The starting design is a 123-residue nanobody that rests all three of its CDR loops on a patch of strands and loops of a DUF5348 domain-containing protein from Clostridia.

Target: MREGRLGYNSSNRRYGILSSDLWIDTGLHCGECLQILMDGKWVQTRMEMDAARNWYLVGTPYRGDLEYIQARI

Starting design: AVQLQASGGGFVQPGGSLRLSCAASGFTFSIYIMGWFRQAPGKEREFVSAILAVGGITRYADSVKGRFTISRDNSKNTVYLQMNSLRAEDTATYYCAASNGAKYNSPSNVLYWGQGTQVTVSS

The predicted pose of the binder on its target:
């Protein structure tokens, strides 16, 4: 799995994954699955957008600002 | 229509145990943060516990940590609260709750409420 941190990509208005300042994914689409680090373990979640156009991770409290969340795909 | 039906309340002596259940319908249970709140007479409704829809991640109010355990069974659309070492101050109506995001531990951010089940802890 390719690991990094979520980062907002202003060129496509999506959250992608950065590793060592390089995009390993330039922007996840709605419905795409990823793992994030929570409580010291990797958990499966999904990237989505709500009606107010906030990005969020399904089943988690993360909504709006997803910057720097540890992620892997 | 969304329904959250809580059950399992009752009368118990201090130090006893109860297991609450909340059966859900009318929404996609497997993607919601499920939780329990409680309200004693004359007090505001307060957060007790939550379980995220991912990774088995659980959260507890400090007053119940180590005594209460939340769990969920997505195949039955049901969330549970195992309450051990009950104390008189745990006496309240317990409400099942569903939330889809941040501030799941605030009553104002709960999307769906159950009708509640009474827990009474007394000698």
């Amino acid at each position: 799995m390719r690991e990094g941190r979520l980062g907002y990509n202003s060129s496509n208005r999506r959250y992608g994954i950065l590793s060592s300042d390089l995009w390993i994914d330039t922007g996840l689409h709605c419905g795409e699955c990823l793992q994030i680090l929570m409580d010291g373990k990797w958990v499966q979640t999904r990237m989505e957008m709500d009606a107010a156009r906030n990005w969020y991770l399904v089943g988690t409290p993360y909504r709006g600002d997803l910057e720097y969340i540890q992620a892997r795909i | 229509a969304v329904q959250l039906q809580a059950s399992g309340g009752g009368f118990v002596q201090p130090g006893g145990s109860l297991r609450l259940s909340c059966a859900a319908s009318g929404f996609t249970f497997s993607i919601y943060i499920m939780g329990w709140f409680r309200q004693a007479p004359g007090k505001e409704r307060e957060f007790v516990s939550a379980i995220l829809a991912v990774g088995g991640i659980t959260r507890y109010a400090d007053s119940v940590k180590g005594r209460f355990t939340i769990s969920r069974d997505n195949s039955k659309n049901t969330v549970y609260l195992q309450m051990n070492s009950l104390r008189a101050e745990d006496t309240a109506t317990y409400y099942c709750a569903a939330s889809n995001g941040a501030k799941y531990n605030s009553p104002s951010n709960v999307l769906y409420w159950g009708q509640g089940t009474q827990v009474t802890v007394s000698s």

Every structure and every effect on binding here is computed rather than measured. Numbering runs sequentially along each chain and follows no antibody scheme.

The interface centres on the target loop from Val58 to Arg63. In CDR1, Ile31 and Ile33 lie against target Val58 and Thr60. In CDR2, Leu52, Val54 and Ile57 cover a largely nonpolar surface that includes target Met38, Val43 and Pro61, while Ala53 makes a backbone hydrogen bond with target Gly59 and Arg59 pairs with target Asp39. In CDR3, Asn100 reaches target Arg63 and Tyr104 leans on target Pro61.

Gly55Arg replaces a CDR2 glycine whose backbone hydrogen-bonds to target Lys41. With it in place, predicted binding is far weaker than for the starting design. No reliable pose emerges; a long, positive side chain may be both crowded and repelled beside the lysine.

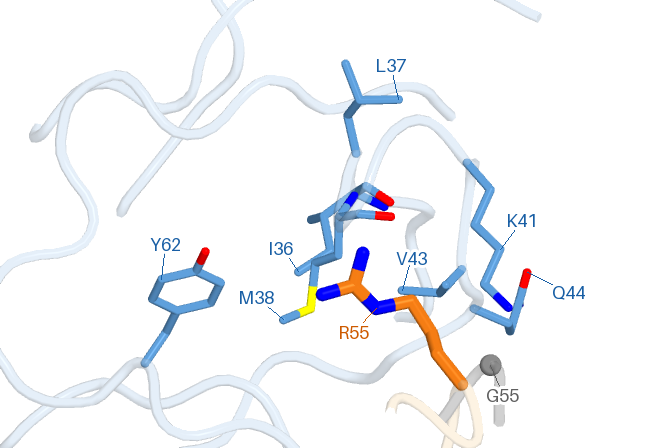
Gly55Arg overlaid on the earlier pose near target Met38, Lys41 and Val43, with the old residue gray, the new one orange and the target blue. Throughout, dashed lines are the polar contacts of just the one model drawn; the text goes by what most predictions agree on, which may be fewer bonds.

Ile33Tyr puts an aromatic ring where CDR1 meets target Thr60. This binder is predicted to underperform the starting design badly. Its placement is uncertain, and the ring may be too large for the space.

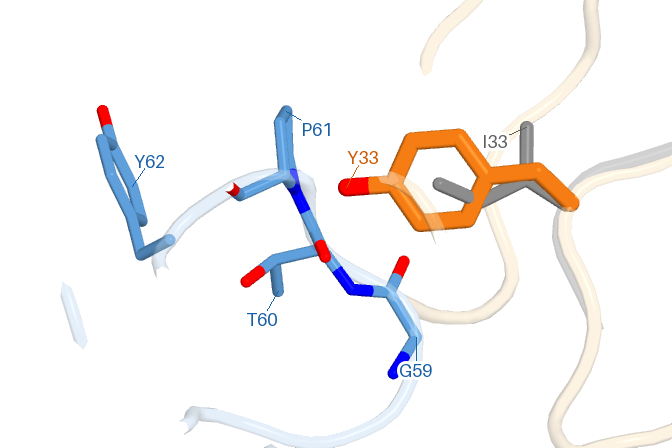
Ile33Tyr overlaid on the earlier pose, with target Gly59 to Tyr62.

Ile33Leu keeps the size of the side chain on target Thr60 but moves its branch point. The variant shows much poorer predicted binding. It has no dependable pose either, which suggests that shape matters here as well as volume.

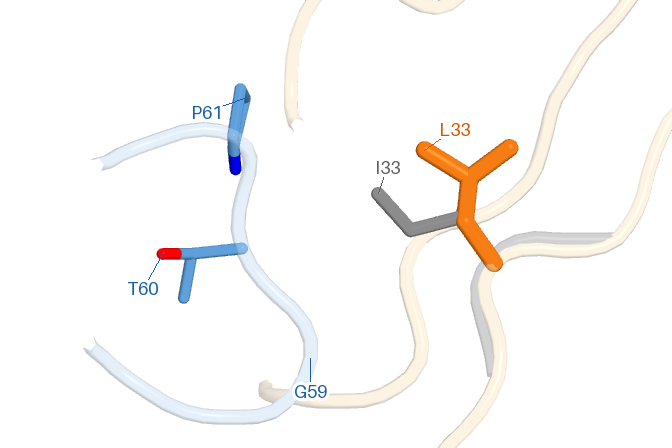
Ile33Leu overlaid on the earlier pose, with target Gly59, Thr60 and Pro61.

The binder is altered by Tyr104Ile, where CDR3 rests on target Pro61. Its modelled grip loosens sharply, leaving no clear pose. Aromatic rings stack well on proline, and isoleucine probably cannot replace that flat face.

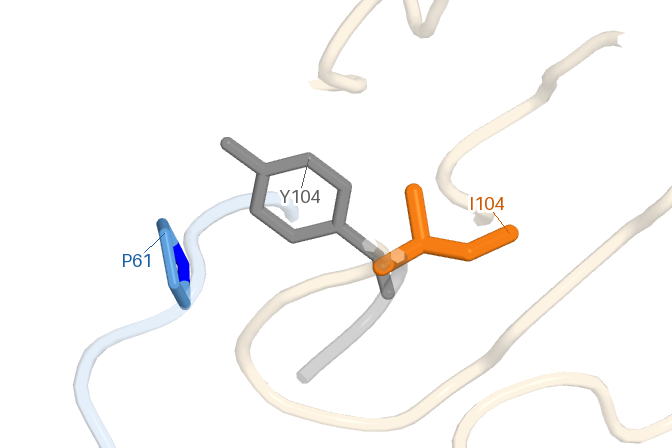
Tyr104Ile overlaid on the earlier pose beside target Pro61.

Val54Ile/Arg59Tyr enlarges a valine touching target Val43, Gly59 and Thr60 and replaces the arginine paired with target Asp39. The binder is computed to fall far short of the starting design and cannot be placed with confidence. Losing the salt bridge and crowding position 54 are both plausible causes.

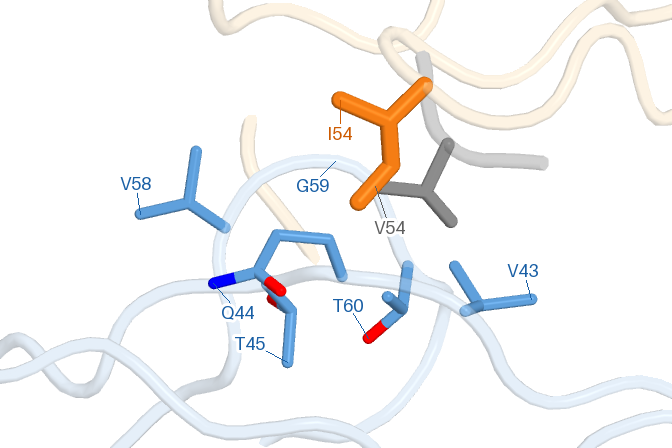
Val54Ile among target Val43, Val58, Gly59 and Thr60.

Ala102Gly trims a CDR3 residue that only grazes target Pro61. With it in place, binding is expected to be far weaker, and the pose is unresolved. So slight a contact does not explain the loss, though added loop flexibility might.

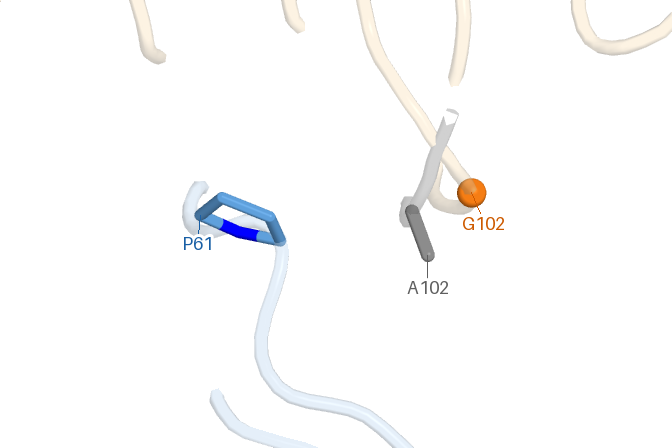
Ala102Gly overlaid on the earlier pose beside target Pro61.

Ile33Thr offers target Thr60 a smaller, polar neighbour that branches like isoleucine. This binder underperforms the starting design by a wide predicted margin, with no settled pose. Branching alone seems insufficient without isoleucine's nonpolar bulk.

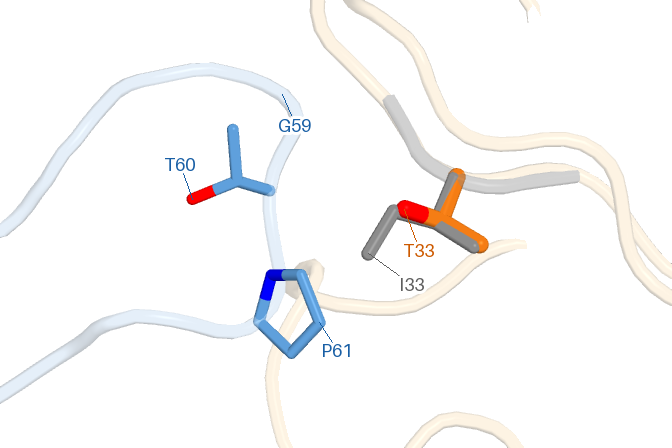
Ile33Thr overlaid on the earlier pose, with target Gly59 to Pro61.

Leu52Phe changes the CDR2 residue lying across target Met38, Thr60 and Pro61. The variant shows much better predicted binding and becomes the working design. Phe52 touches Met38 and Pro61 but no longer Thr60. The gain probably reflects a better fit, since both methionine and proline pack well against an aromatic face.

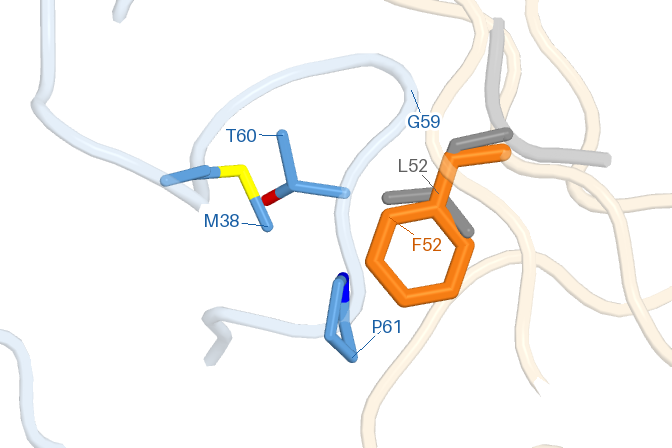
Leu52Phe with target Met38, Thr60 and Pro61.

The working design is altered by Ile31Asp/Ala102Gly. Ile31 lies on target Val58, and Ala102 by now shares a backbone hydrogen bond with target Pro61. The modelled grip tightens, and both changes are carried forward. Asp31 keeps the Val58 contact and adds a salt bridge to target Arg46 and a backbone bond to target Gly59. Gly102 bonds to the backbone of target Thr60 instead, and binder Ile33 shifts from Pro61 to Gly59. The charge pair is an appealing explanation, since Ala102Gly alone fares badly in the starting design, but neither change is isolated alongside Phe52.

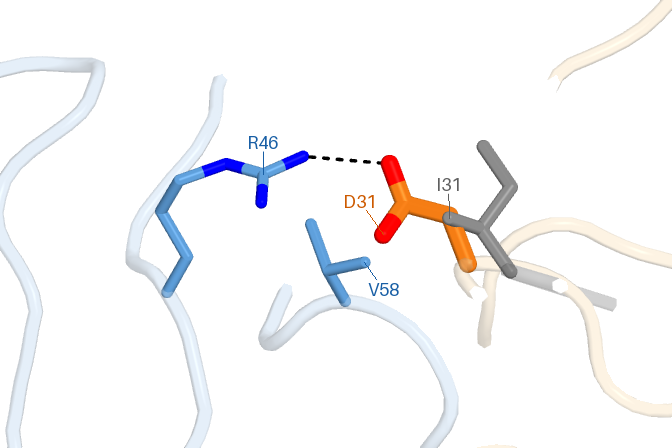
Ile31Asp with target Arg46 and Val58.

Val54Ile/Gly102Ser enlarges both the valine on target Val43 and Thr60 and the glycine bonded to Thr60. The binder is predicted to perform far below the working design. Ile54 keeps the same partners, but Ser102 bonds to target Pro61, and binder Asn100 loses its hold on target Tyr56 and Gly59 while gaining a backbone bond to Arg63. CDR3 appears to sit less well, though either change could be responsible.

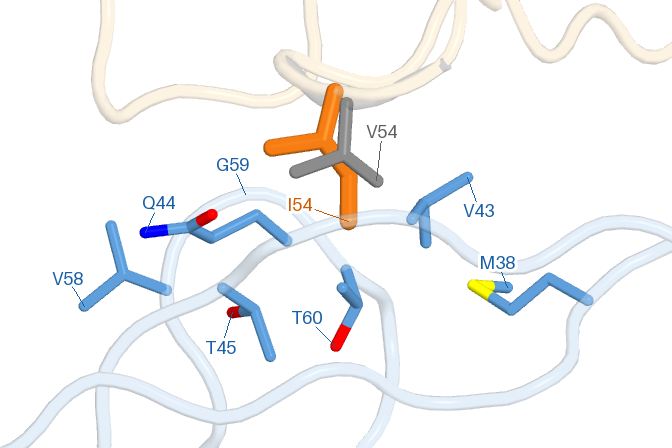
Val54Ile with target Met38, Val43 and Thr60.

Phe52Arg exchanges the ring on target Met38 and Pro61 for a flexible, charged chain. With it in place, computed binding is far weaker than for the working design. There is no trustworthy pose, and a charge is likely costly to bury on this nonpolar patch.

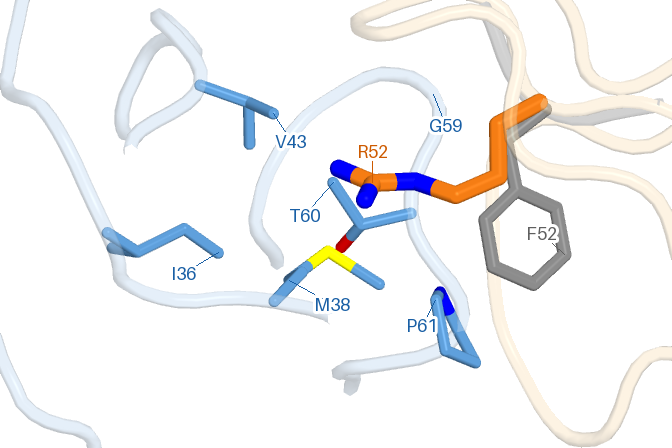
Phe52Arg overlaid on the earlier pose near target Met38, Val43 and Pro61.

Ile57Val shortens the CDR2 side chain that lies against target Met38 and Lys41. This binder is expected to trail the working design by a long way. Val57 loses both contacts and merely brushes target Asp39, so the missing carbon seems to supply necessary reach.

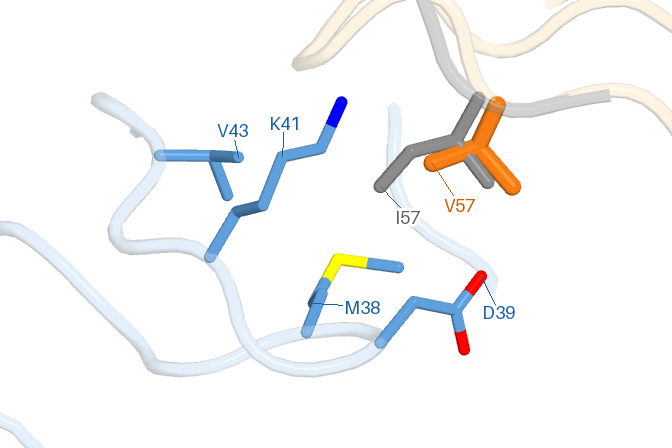
Ile57Val with target Met38, Asp39 and Lys41.

Ile33Leu is now made in the working design, where Ile33 touches target Gly59 and Thr60. The variant shows poorer predicted binding. Leu33 moves onto Thr60 and Pro61, while binder Ile57 loses target Lys41 and binder Asn100 loses target Tyr56. The different branching may nudge the neighbouring loops out of position.

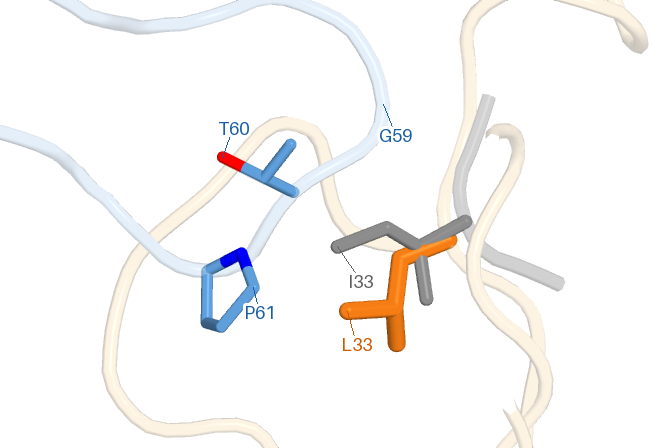
Ile33Leu with target Gly59, Thr60 and Pro61.

The binder is altered by Phe52Pro, at the contact with target Met38 and Pro61. Its predicted grip is greatly loosened, and no firm pose results. Proline probably cannot span those residues, and it may also distort the CDR2 backbone.

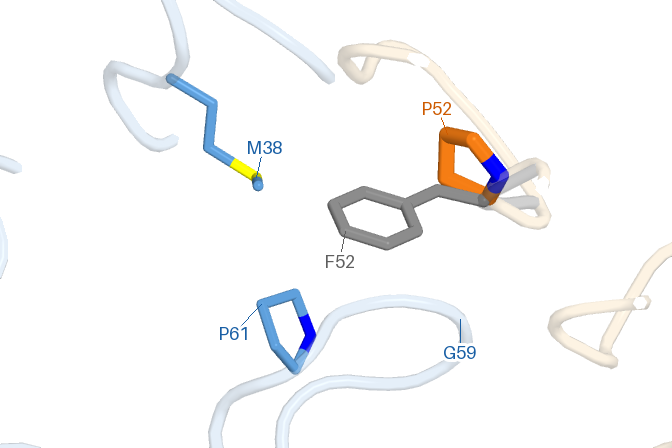
Phe52Pro overlaid on the earlier pose near target Met38, Gly59 and Pro61.

Asp31Val/Gly101Met replaces the aspartate that engages target Arg46, Val58 and Gly59, along with a CDR3 glycine whose backbone bonds to target Arg63. The binder is computed to underperform the working design severely, and its placement is unclear. Valine cannot form the salt bridge and methionine may crowd the loop, but their effects cannot be separated.

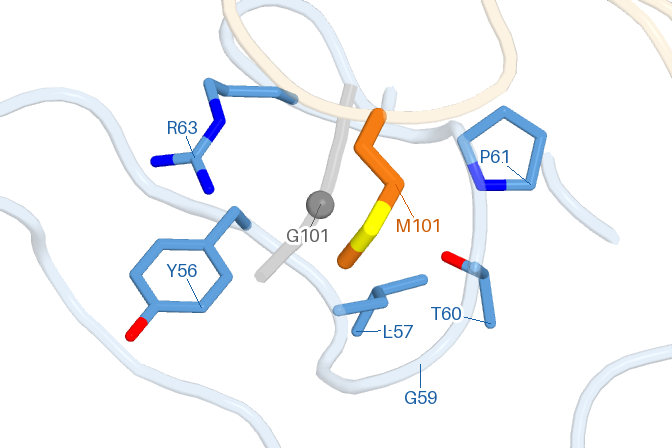
Gly101Met with target Tyr56, Pro61 and Arg63.

Asn100Asp changes a CDR3 residue that rests on target Tyr56, shares a backbone bond with Gly59 and hydrogen-bonds to Arg63. With it in place, predicted binding is stronger, and the change joins the working design. Asp100 keeps the same partners, and the bond to target Arg63 becomes a salt bridge. The likely benefit is complementary charge with almost no change in shape.

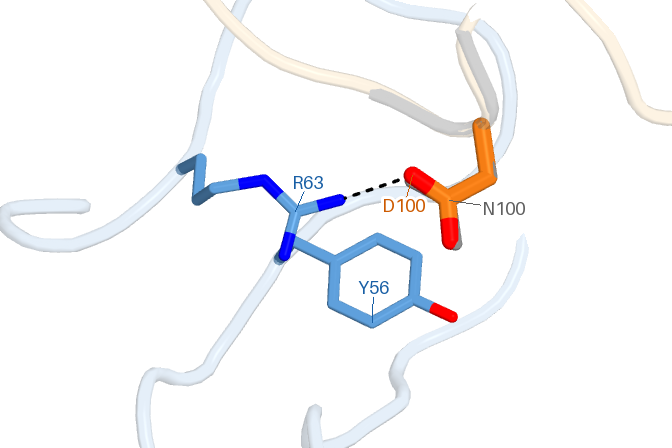
Asn100Asp with target Tyr56 and Arg63.

Ile57Tyr brings a ring to the contact with target Met38 and Lys41. This binder is predicted to underperform the working design. Tyr57 keeps both partners, adds target Asp39 and hydrogen-bonds to the Met38 backbone, while binder Asp100 gains a bond to target Tyr56. These contacts do not explain the loss; the ring may simply fit less comfortably than isoleucine.

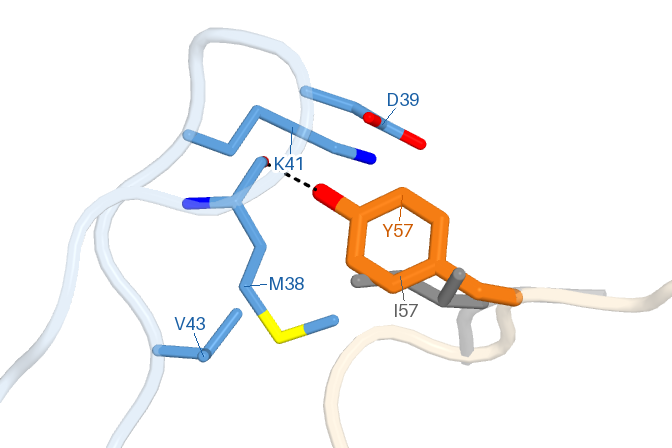
Ile57Tyr with target Met38, Asp39 and Lys41.

Phe52Tyr/Lys103Phe adds a hydroxyl to the ring on target Met38 and Pro61 and replaces a CDR3 lysine that scarcely reaches Pro61. The variant shows much poorer predicted binding. Tyr52 adds a contact with target Thr60, Phe103 only skims Thr60 and Pro61, and binder Ile57 loses target Lys41. A poorly accommodated hydroxyl or an exposed nonpolar ring could each account for the drop.

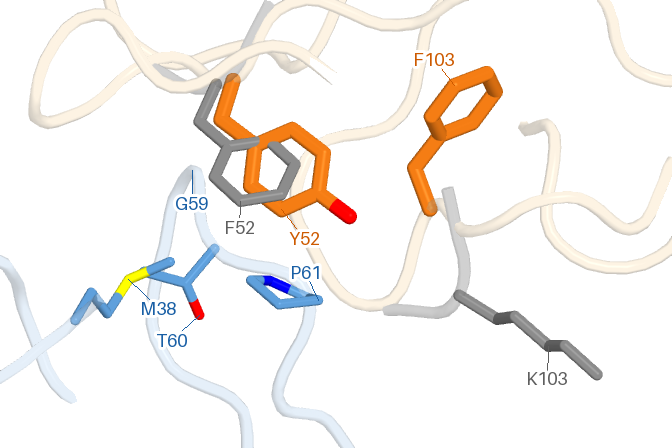
Phe52Tyr/Lys103Phe with target Met38, Thr60 and Pro61.

The best design overall carries Ile31Asp/Leu52Phe/Asn100Asp/Ala102Gly. It is predicted to bind far better than the starting design, with a confidently modelled interface.

Final design: AVQLQASGGGFVQPGGSLRLSCAASGFTFSDYIMGWFRQAPGKEREFVSAIFAVGGITRYADSVKGRFTISRDNSKNTVYLQMNSLRAEDTATYYCAASDGGKYNSPSNVLYWGQGTQVTVSS

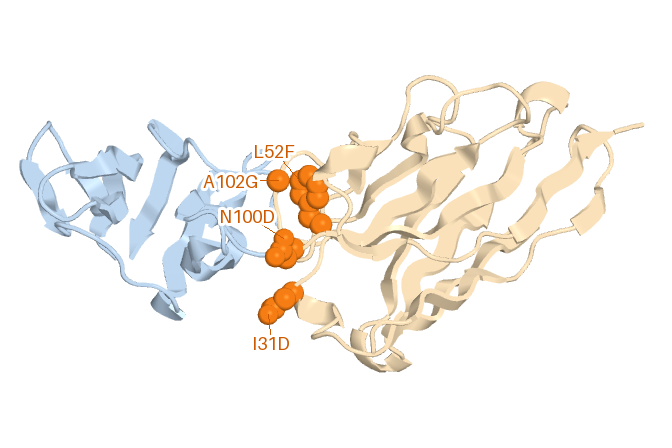
The final complex, with the target pale blue, the binder pale orange and the side chains that differ from the start as orange spheres.

The predictions favor a binder with a closely fitted nonpolar centre and complementary charges around it. In the centre, they prefer phenylalanine at position 52 on target Met38 and Pro61, isoleucine at 33 on target Gly59 and Thr60, isoleucine at 57 on target Met38 and Lys41, and tyrosine at 104 on target Pro61. Around it, Asp100 pairs with target Arg63, Asp31 with target Arg46 and Arg59 with target Asp39, although only the first pairing is tested alone.

Small binder residues (Ala53, Gly55, Gly101 and Gly102) bring the backbone close enough to hydrogen-bond to the target, with the caution that Gly102 is favored only in the company of Asp31 and Phe52. The predictions argue against arginine at 52 or 55, proline at 52, and reshaping either isoleucine. Less certainly, since those changes come in pairs, they also disfavor tyrosine at 52 and extra bulk at 54, 101 or 102.